The surface this binder covers is rich in aromatic side chains, with exposed tryptophans on a loop and a helix and charged residues around them. It belongs to a DUF218 domain-containing protein from Candidatus Taylorbacteria, and the sequence shown may be just one domain. The binder is an 86-residue miniprotein that meets it through its second and third helices. All structures and binding effects here come from computation, not measurement.

Target: MHALVFGYGQWPSGWIDWQTQDRCRKAAILYRRSEIEKIYLTVWVSKNGVAMADAMREFMISHGVKEPDIIVDKRGQNTAGEMDVFLSLVPPSRKVVFISTWYHIPRICWLALWRVPLSRFSVAMAWKRAHFKADVLVEFAKLANAILRPKKSAKVLSQSPAC

Starting binder: GKAKEKAKEFAEYLKKNPDPDAKKLAKVIEEQVEQYDELKEAFDNESEAEEALYDSMKSFLSFLRRKRPGDADVEEYIEKFDKLFQ

This is the structural model for those sequences.
């Protein structure tokens, strides 16, 4: 399978925060178990001169992922955009896995159902060390909005005509 | 714990260096140390929190080595790190 790892955040220094590291650690575990072959990092965000995707790559290299098996293409501006860039890079018949923190997974599944058959994708949760805050409620609000606005959920795919 | 104090010592060593990358690494370490108590609460044991702190610093050093390949100053920082965490 090919995997997409979603970014979360960066500290003011620009280094990846605990949740982003946890997502990368999950991907490295699956890679070492030979469950995934290639890992994609499509997050656009940078802070203090550090691109999140580059820091995520270095983290996974230090955890035993070979550099050629990590594909970086920093064009994903949000969850849907990260997914669209990823799907544009992966062979159409290739099975995929989406890797993120548990509270993000429901919205990832919703967005994936607009883009690929249910039989083509799976999800893997970064571990239960994510912090429970009001941000979890924000994530469910985003999911509700995506469900109530289905054209908006699909729009990124249909309006991404670039090459 | 012991890893937290070693990390503080390494950060103090780096802060004295005029190299902007050494100062950035010191800041990364300080942010990690600030979050260390939160990491301890998220993990069921201190050993995992200490490993996470070590891993985070090592990953930034790996990034710096790749950014500045063959740089003697970067290799010095890595050597100091290795000595502190032996």
């Amino acid at each position: 399978m090919h995997a997409l790892v979603f970014g979360y955040g960066q500290w003011p220094s620009g280094w990846i925060d605990w949740q982003t590291q946890d997502r990368c650690r999950k991907a490295a575990i699956l890679y070492r178990r030979s469950e995934i072959e290639k890992i994609y990092l499509t997050v656009w965000v940078s802070k203090n001169g550090v691109a999140m995707a580059d820091a995520m790559r270095e983290f996974m290299i230090s955890h035993g992922v070979k550099e050629p098996d990590i594909i970086v293409d920093k064009r994903g501006q949000n969850t849907a955009g990260e997914m669209d860039v990823f799907l544009s890079l992966v062979p159409p018949s290739r099975k995929v896995v989406f890797i993120s923190t548990w509270y993000h997974i429901p919205r990832i599944c919703w967005l994936a159902l607009w883009r690929v058959p249910l039989s083509r994708f799976s999800v893997a949760m970064a571990w239960k060390r994510a912090h429970f805050k009001a941000d979890v409620l924000v994530e469910f609000a985003k999911l509700a909005n995506a469900i109530l606005r289905p054209k908006k959920s699909a729009k990124v795919l249909s309006q991404s005509p670039a090459c | 714990g012991k890893a937290k104090e070693k990390a503080k010592e390494f950060a103090e060593y780096l802060k004295k260096n005029p190299d902007p990358d050494a100062k950035k690494l010191a800041k990364v370490i300080e942010e990690q140390v600030e979050q260390y108590d939160e990491l301890k609460e998220a993990f069921d044991n201190e050993s995992e929190a200490e490993e996470a702190l070590y891993d985070s610093m090592k990953s930034f050093l790996s990034f710096l080595r790749r950014k500045r390949p063959g740089d003697a100053d970067v290799e010095e920082y890595i050597e100091k790190f290795d000595k502190l965490f032996q």

Every mutation is in the binder, and target residues are always labelled as such. Each trial is made from, and compared with, the current lead, initially the starting design.

The first trial is Q35I, in helix 2, where the glutamine lies against target W11 and hydrogen-bonds to it. The mutation is predicted to weaken binding, and no reliable complex emerges. Isoleucine branches close to the backbone and has no polar group, so it may fit poorly here.

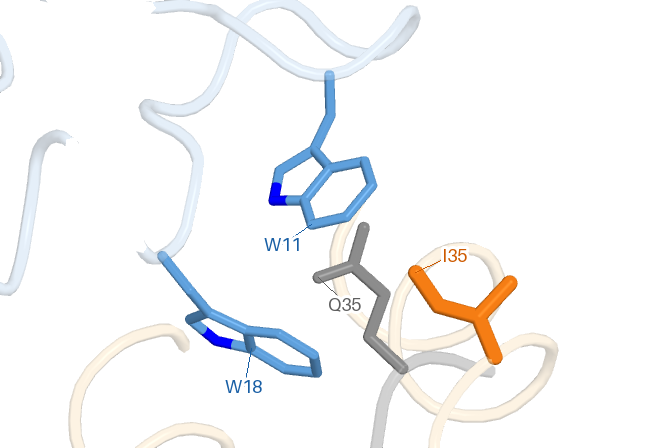
Q35I is shown near target W11 and W18, with the old side chain gray, the new one orange and target residues blue. Each close-up shows one of several predicted models, with close polar atoms joined by dashes; some don't hold up in repeat predictions, and the text doesn't count them.

Next comes E38N + S59Y. E38 has no consistent partner, while S59, in helix 3, rests on target F59. Binding is predicted to weaken greatly, with no dependable placement of the binder. Tyrosine may be too large for the serine's space, though either mutation could be responsible.

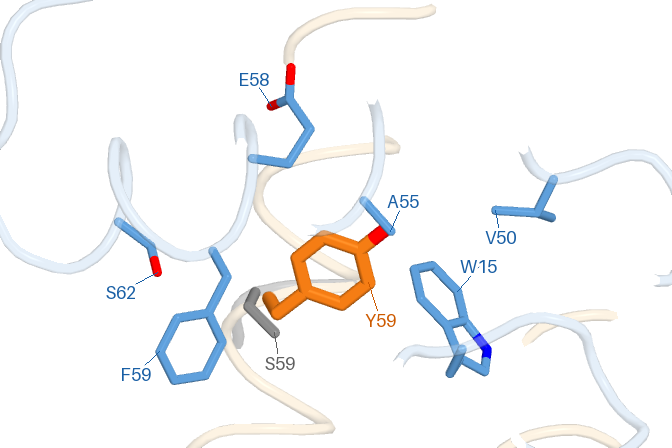
S59Y is shown with target W15, E58, F59 and S62.

In K27E + F63R + R66K, the original K27 touches target S13, and F63 lies against target W15 and E58. R66 forms salt bridges with target E58 and E67, close to the like charge of target R57. The combination is predicted to be very harmful and leaves the binding geometry uncertain. A charge replacing the ring beside target W15 is one suspect among three.

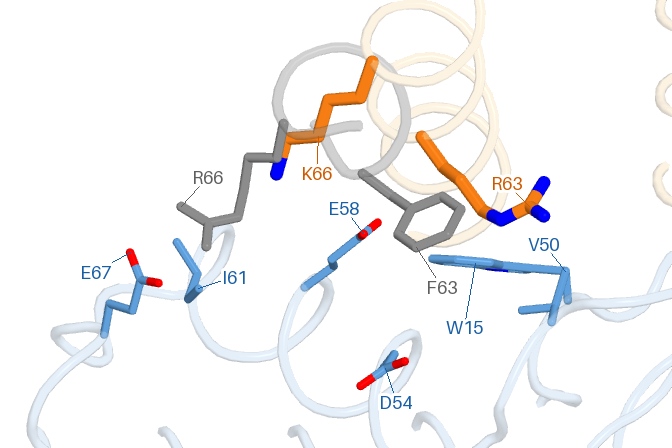
F63R and R66K are shown with target W15, E58, I61 and E67.

F63K changes only that phenylalanine, the neighbor of target W15 and E58. It is predicted to weaken binding sharply, again without a trustworthy complex. Although lysine could in principle pair with target E58, that apparently cannot make up for lost hydrophobic contact.

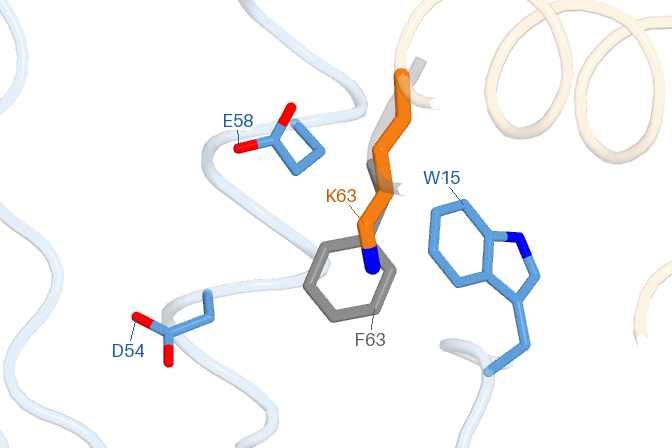
F63K is shown beside target W15, D54 and E58.

F63E puts the opposite charge in place of the same ring. This too is predicted to be very harmful, and the binder's position is unresolved. Repulsion from target D54 and E58 may contribute, but the poor showing of both charges suggests that this site needs a nonpolar side chain.

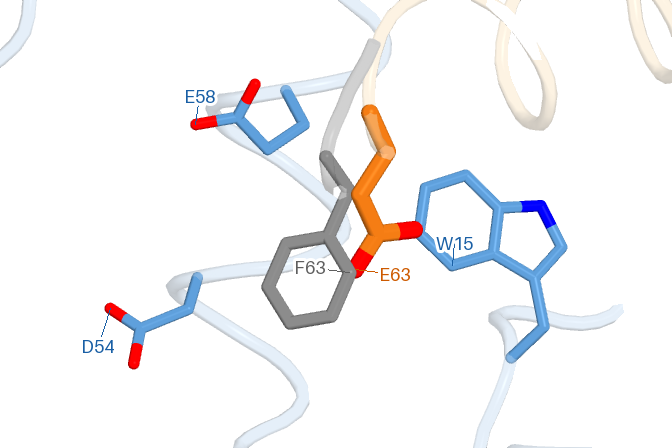
F63E is shown beside target W15, D54 and E58.

The next trial is F43W + L53M. F43 only grazes target W18, and L53 makes no lasting contact. The pair is predicted to strengthen binding and joins the current lead. W43 now lies against target K128, while M53 brushes target W18. The larger ring probably offers a useful surface for the lysine's hydrocarbon chain, though the two contributions cannot be separated.

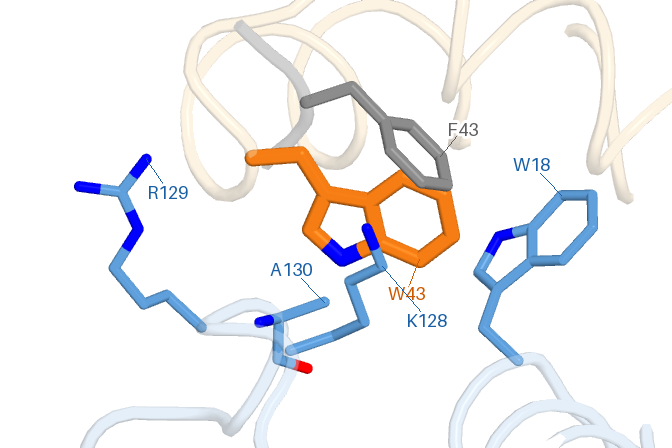
F43W is shown with target W18, K128, R129 and A130.

A42E + S59F + R66Y alters both helices. A42 skims target R129, S59 touches target F59 and now hydrogen-bonds to target W15, and R66 bridges to target E58 and E67. The predicted result is much weaker binding, with no convincing complex. Crowding at position 59 and removal of the salt bridges are both plausible causes.

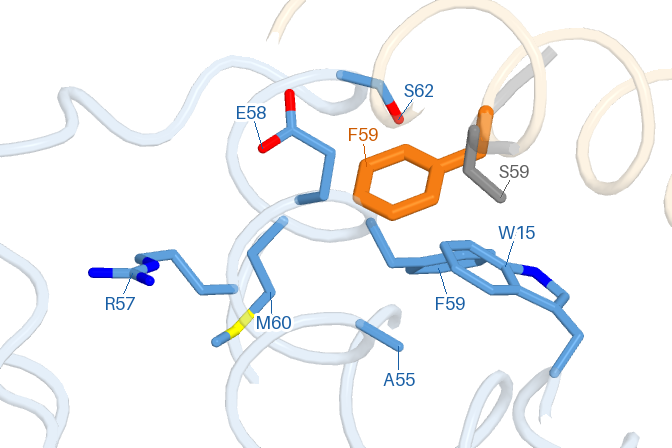
S59F, overlaid on the earlier design's pose, is shown with target W15, E58, F59 and S62.

F63M returns to the ring that contacts target W15 and E58. It is predicted to strengthen binding greatly and is carried forward. Methionine keeps both partners while nearby contacts shift: V28 reaches target W11, S56 takes over the hydrogen bond to target W15, and S59 bonds to target S62 instead. K24 loses its bond to target N48, and S56 its packing against target W18. A flexible, nonpolar chain may preserve the hydrophobic contact while letting the helix settle more comfortably.

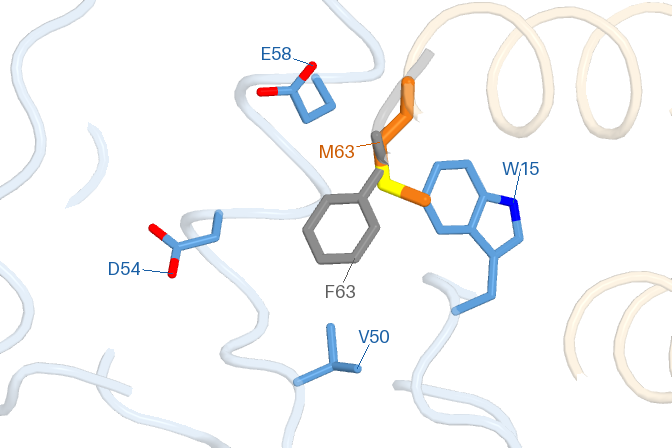
F63M is shown with target W15, V50, D54 and E58.

In Q35M + E38Y + R66K, the outgoing Q35 hydrogen-bonds to target W11, E38 now rests on target F132, and R66 touches target I61 besides making its salt bridges. Together the mutations are predicted to be very harmful. M35 contacts target W11 and W18, Y38 reaches target A130 and H131, and K66 keeps both bridges but leaves target I61. V28 and Q32 lose contact with target W11, and Q32 with target W18. Those losses may outweigh the gains, but no single mutation can be blamed.

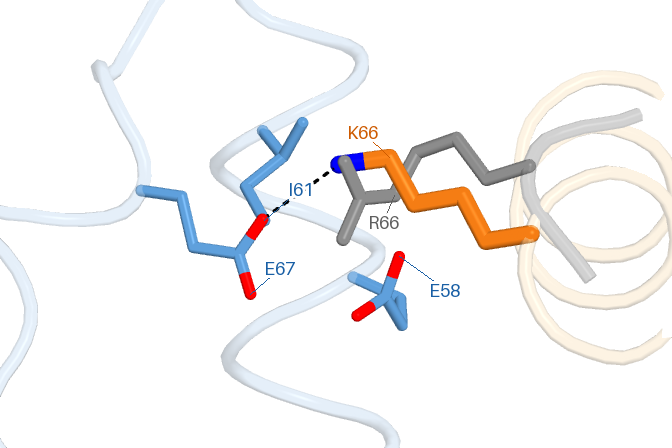
R66K is shown with target E58, I61 and E67.

E31D + Q32P changes two neighbors in helix 2. E31 lies along target W11, P12 and S13, hydrogen-bonding to the serine's side chain and backbone, while Q32 touches target W11 and W18. Binding is predicted to become far weaker, and no reliable arrangement is found. Proline is the likelier cause, since it lacks the backbone NH that a helix needs.

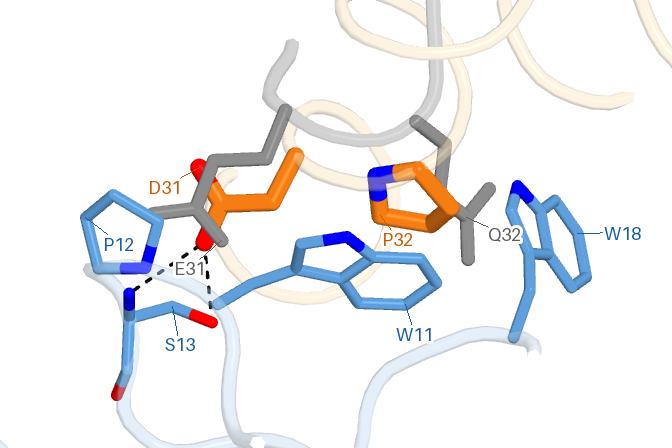
E31D and Q32P are shown with target W11, P12, S13 and W18.

E31D + Q35H + F60Y involves the same glutamate at target S13, the glutamine bonded to target W11, and a phenylalanine against target W15. This set is predicted to be helpful, and all three enter the current lead. D31 keeps both bonds to target S13, which adds to the suspicion of proline in the previous trial. H35 lies against target W11 and bonds through its own backbone to target W18. Y60 stays on target W15, while V28 leaves target W11. The histidine ring may suit its tryptophan neighbors, but the credit belongs to the set.

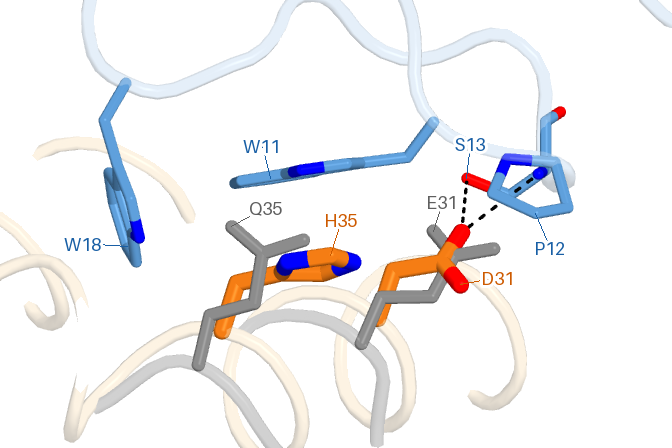
E31D and Q35H are shown with target W11, P12, S13 and W18.

E48Q + A52L + S56V falls within helix 3. E48 forms a salt bridge with target K128, A52 lightly touches target W18 and Q21, and S56 hydrogen-bonds to target W15 and Q21. The trio is predicted to weaken binding severely. Q48 moves to target W127, L52 meets target R25, and V56 merely rests against target W15. Despite new contacts from Q32 and W43, losing the salt bridge and both serine bonds probably costs too much.

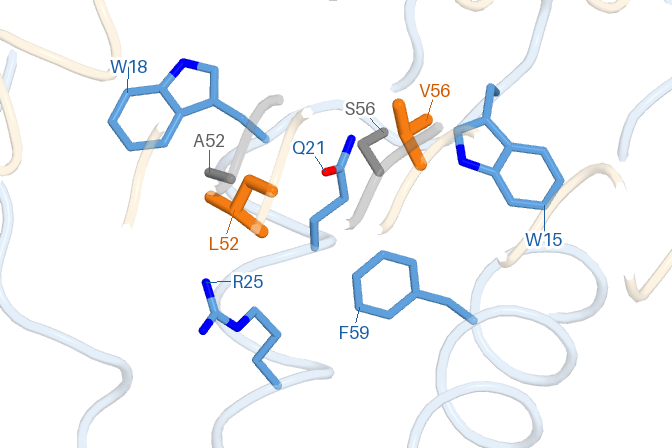
S56V and A52L are shown with target W15, W18, Q21, R25 and F59.

K27F + S56T + S59N replaces a lysine that grazes target S13, the serine bonded to target W15 and Q21, and the serine contacting target F59 and S62. A large loss of binding is predicted. F27 covers target P12 and S13. T56 retains the bond to target Q21 but not to target W15, and N59 keeps target S62 but leaves target F59. Even modest enlargement of these serines may disturb the fit, although neither is tested alone.

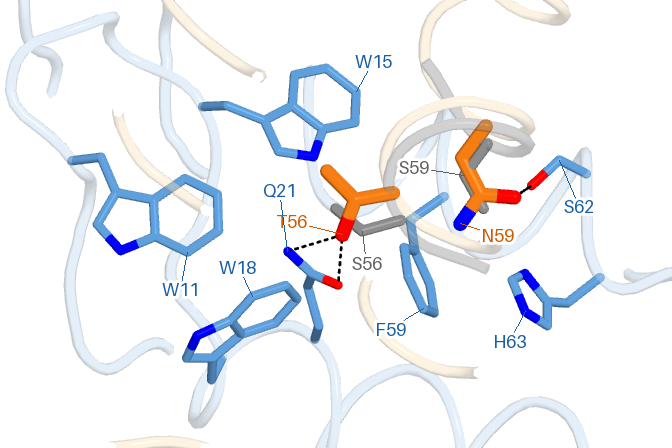
S59N and S56T are shown with target W15, W18, Q21, F59 and S62.

V28I + H35Y enlarges the valine on target W15 and the histidine at target W11 and W18. The pair is predicted to be harmless but no real help, so the current lead stands. Both new residues keep their predecessors' contacts, while helix 3 trades a few, including the R66 bridge to target E67. Position 35 seems to accept either ring.

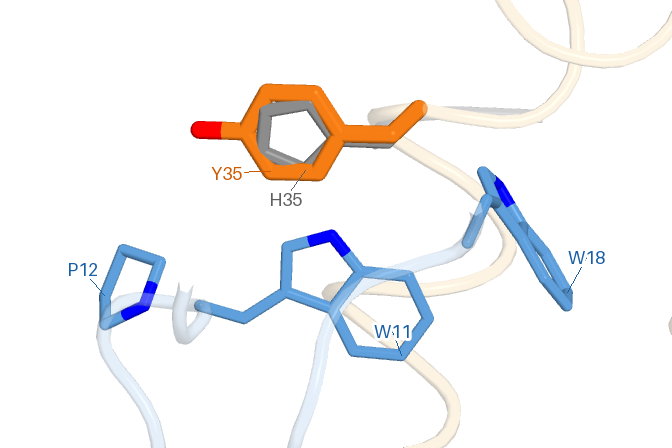
H35Y is shown with target W11, P12 and W18.

E38R reverses the charge of the residue lying against target F132. Binding is predicted to stay about the same, and the mutation is not kept. Arginine touches the same ring, while E48 loses some packing against target K128. This contact probably depends more on the side chain's hydrocarbon portion than on its charge.

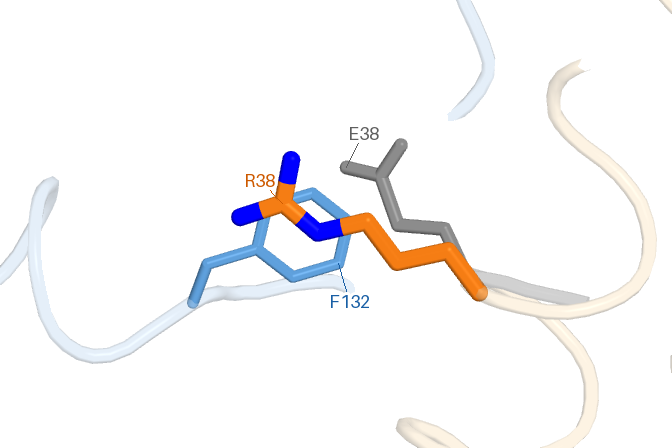
E38R is shown beside target F132.

The best design overall carries E31D + Q35H + F43W + L53M + F60Y + F63M. It is predicted to bind much more strongly than the starting design, with a confidently modelled interface.

Final binder: GKAKEKAKEFAEYLKKNPDPDAKKLAKVIEDQVEHYDELKEAWDNESEAEEAMYDSMKSYLSMLRRKRPGDADVEEYIEKFDKLFQ

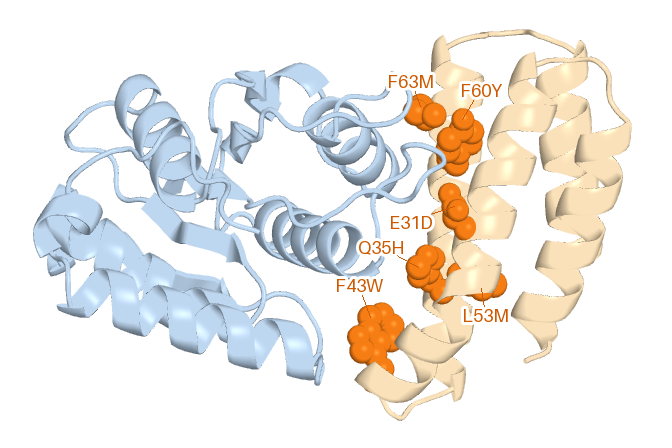
The final complex shows the target in pale blue and the binder in pale orange, with side chains that differ from the start as orange spheres.

The predictions favor a binder that covers target W11, W15 and W18. The clearest preference is at binder position 63, beside target W15, where methionine does better than phenylalanine and charged residues fare badly. V28 and Y60 also cover that tryptophan, while Q32, L39, M53 and a histidine or tyrosine at 35 meet the other two. W43 extends the contact to target K128 and A130, and position 38 tolerates either charge.

Around this core, the favored designs keep an acid at 31 for target S13, small serines at 56 and 59, and salt bridges from E48 to target K128, D55 to target R25, and R66 to target E58 and E67. These preferences are less certain, because the positions change only in combinations or, for D55, not at all. The predictions argue against charge at 63 and isoleucine at 35, and more tentatively against proline at 32 or anything larger than serine at 56 and 59.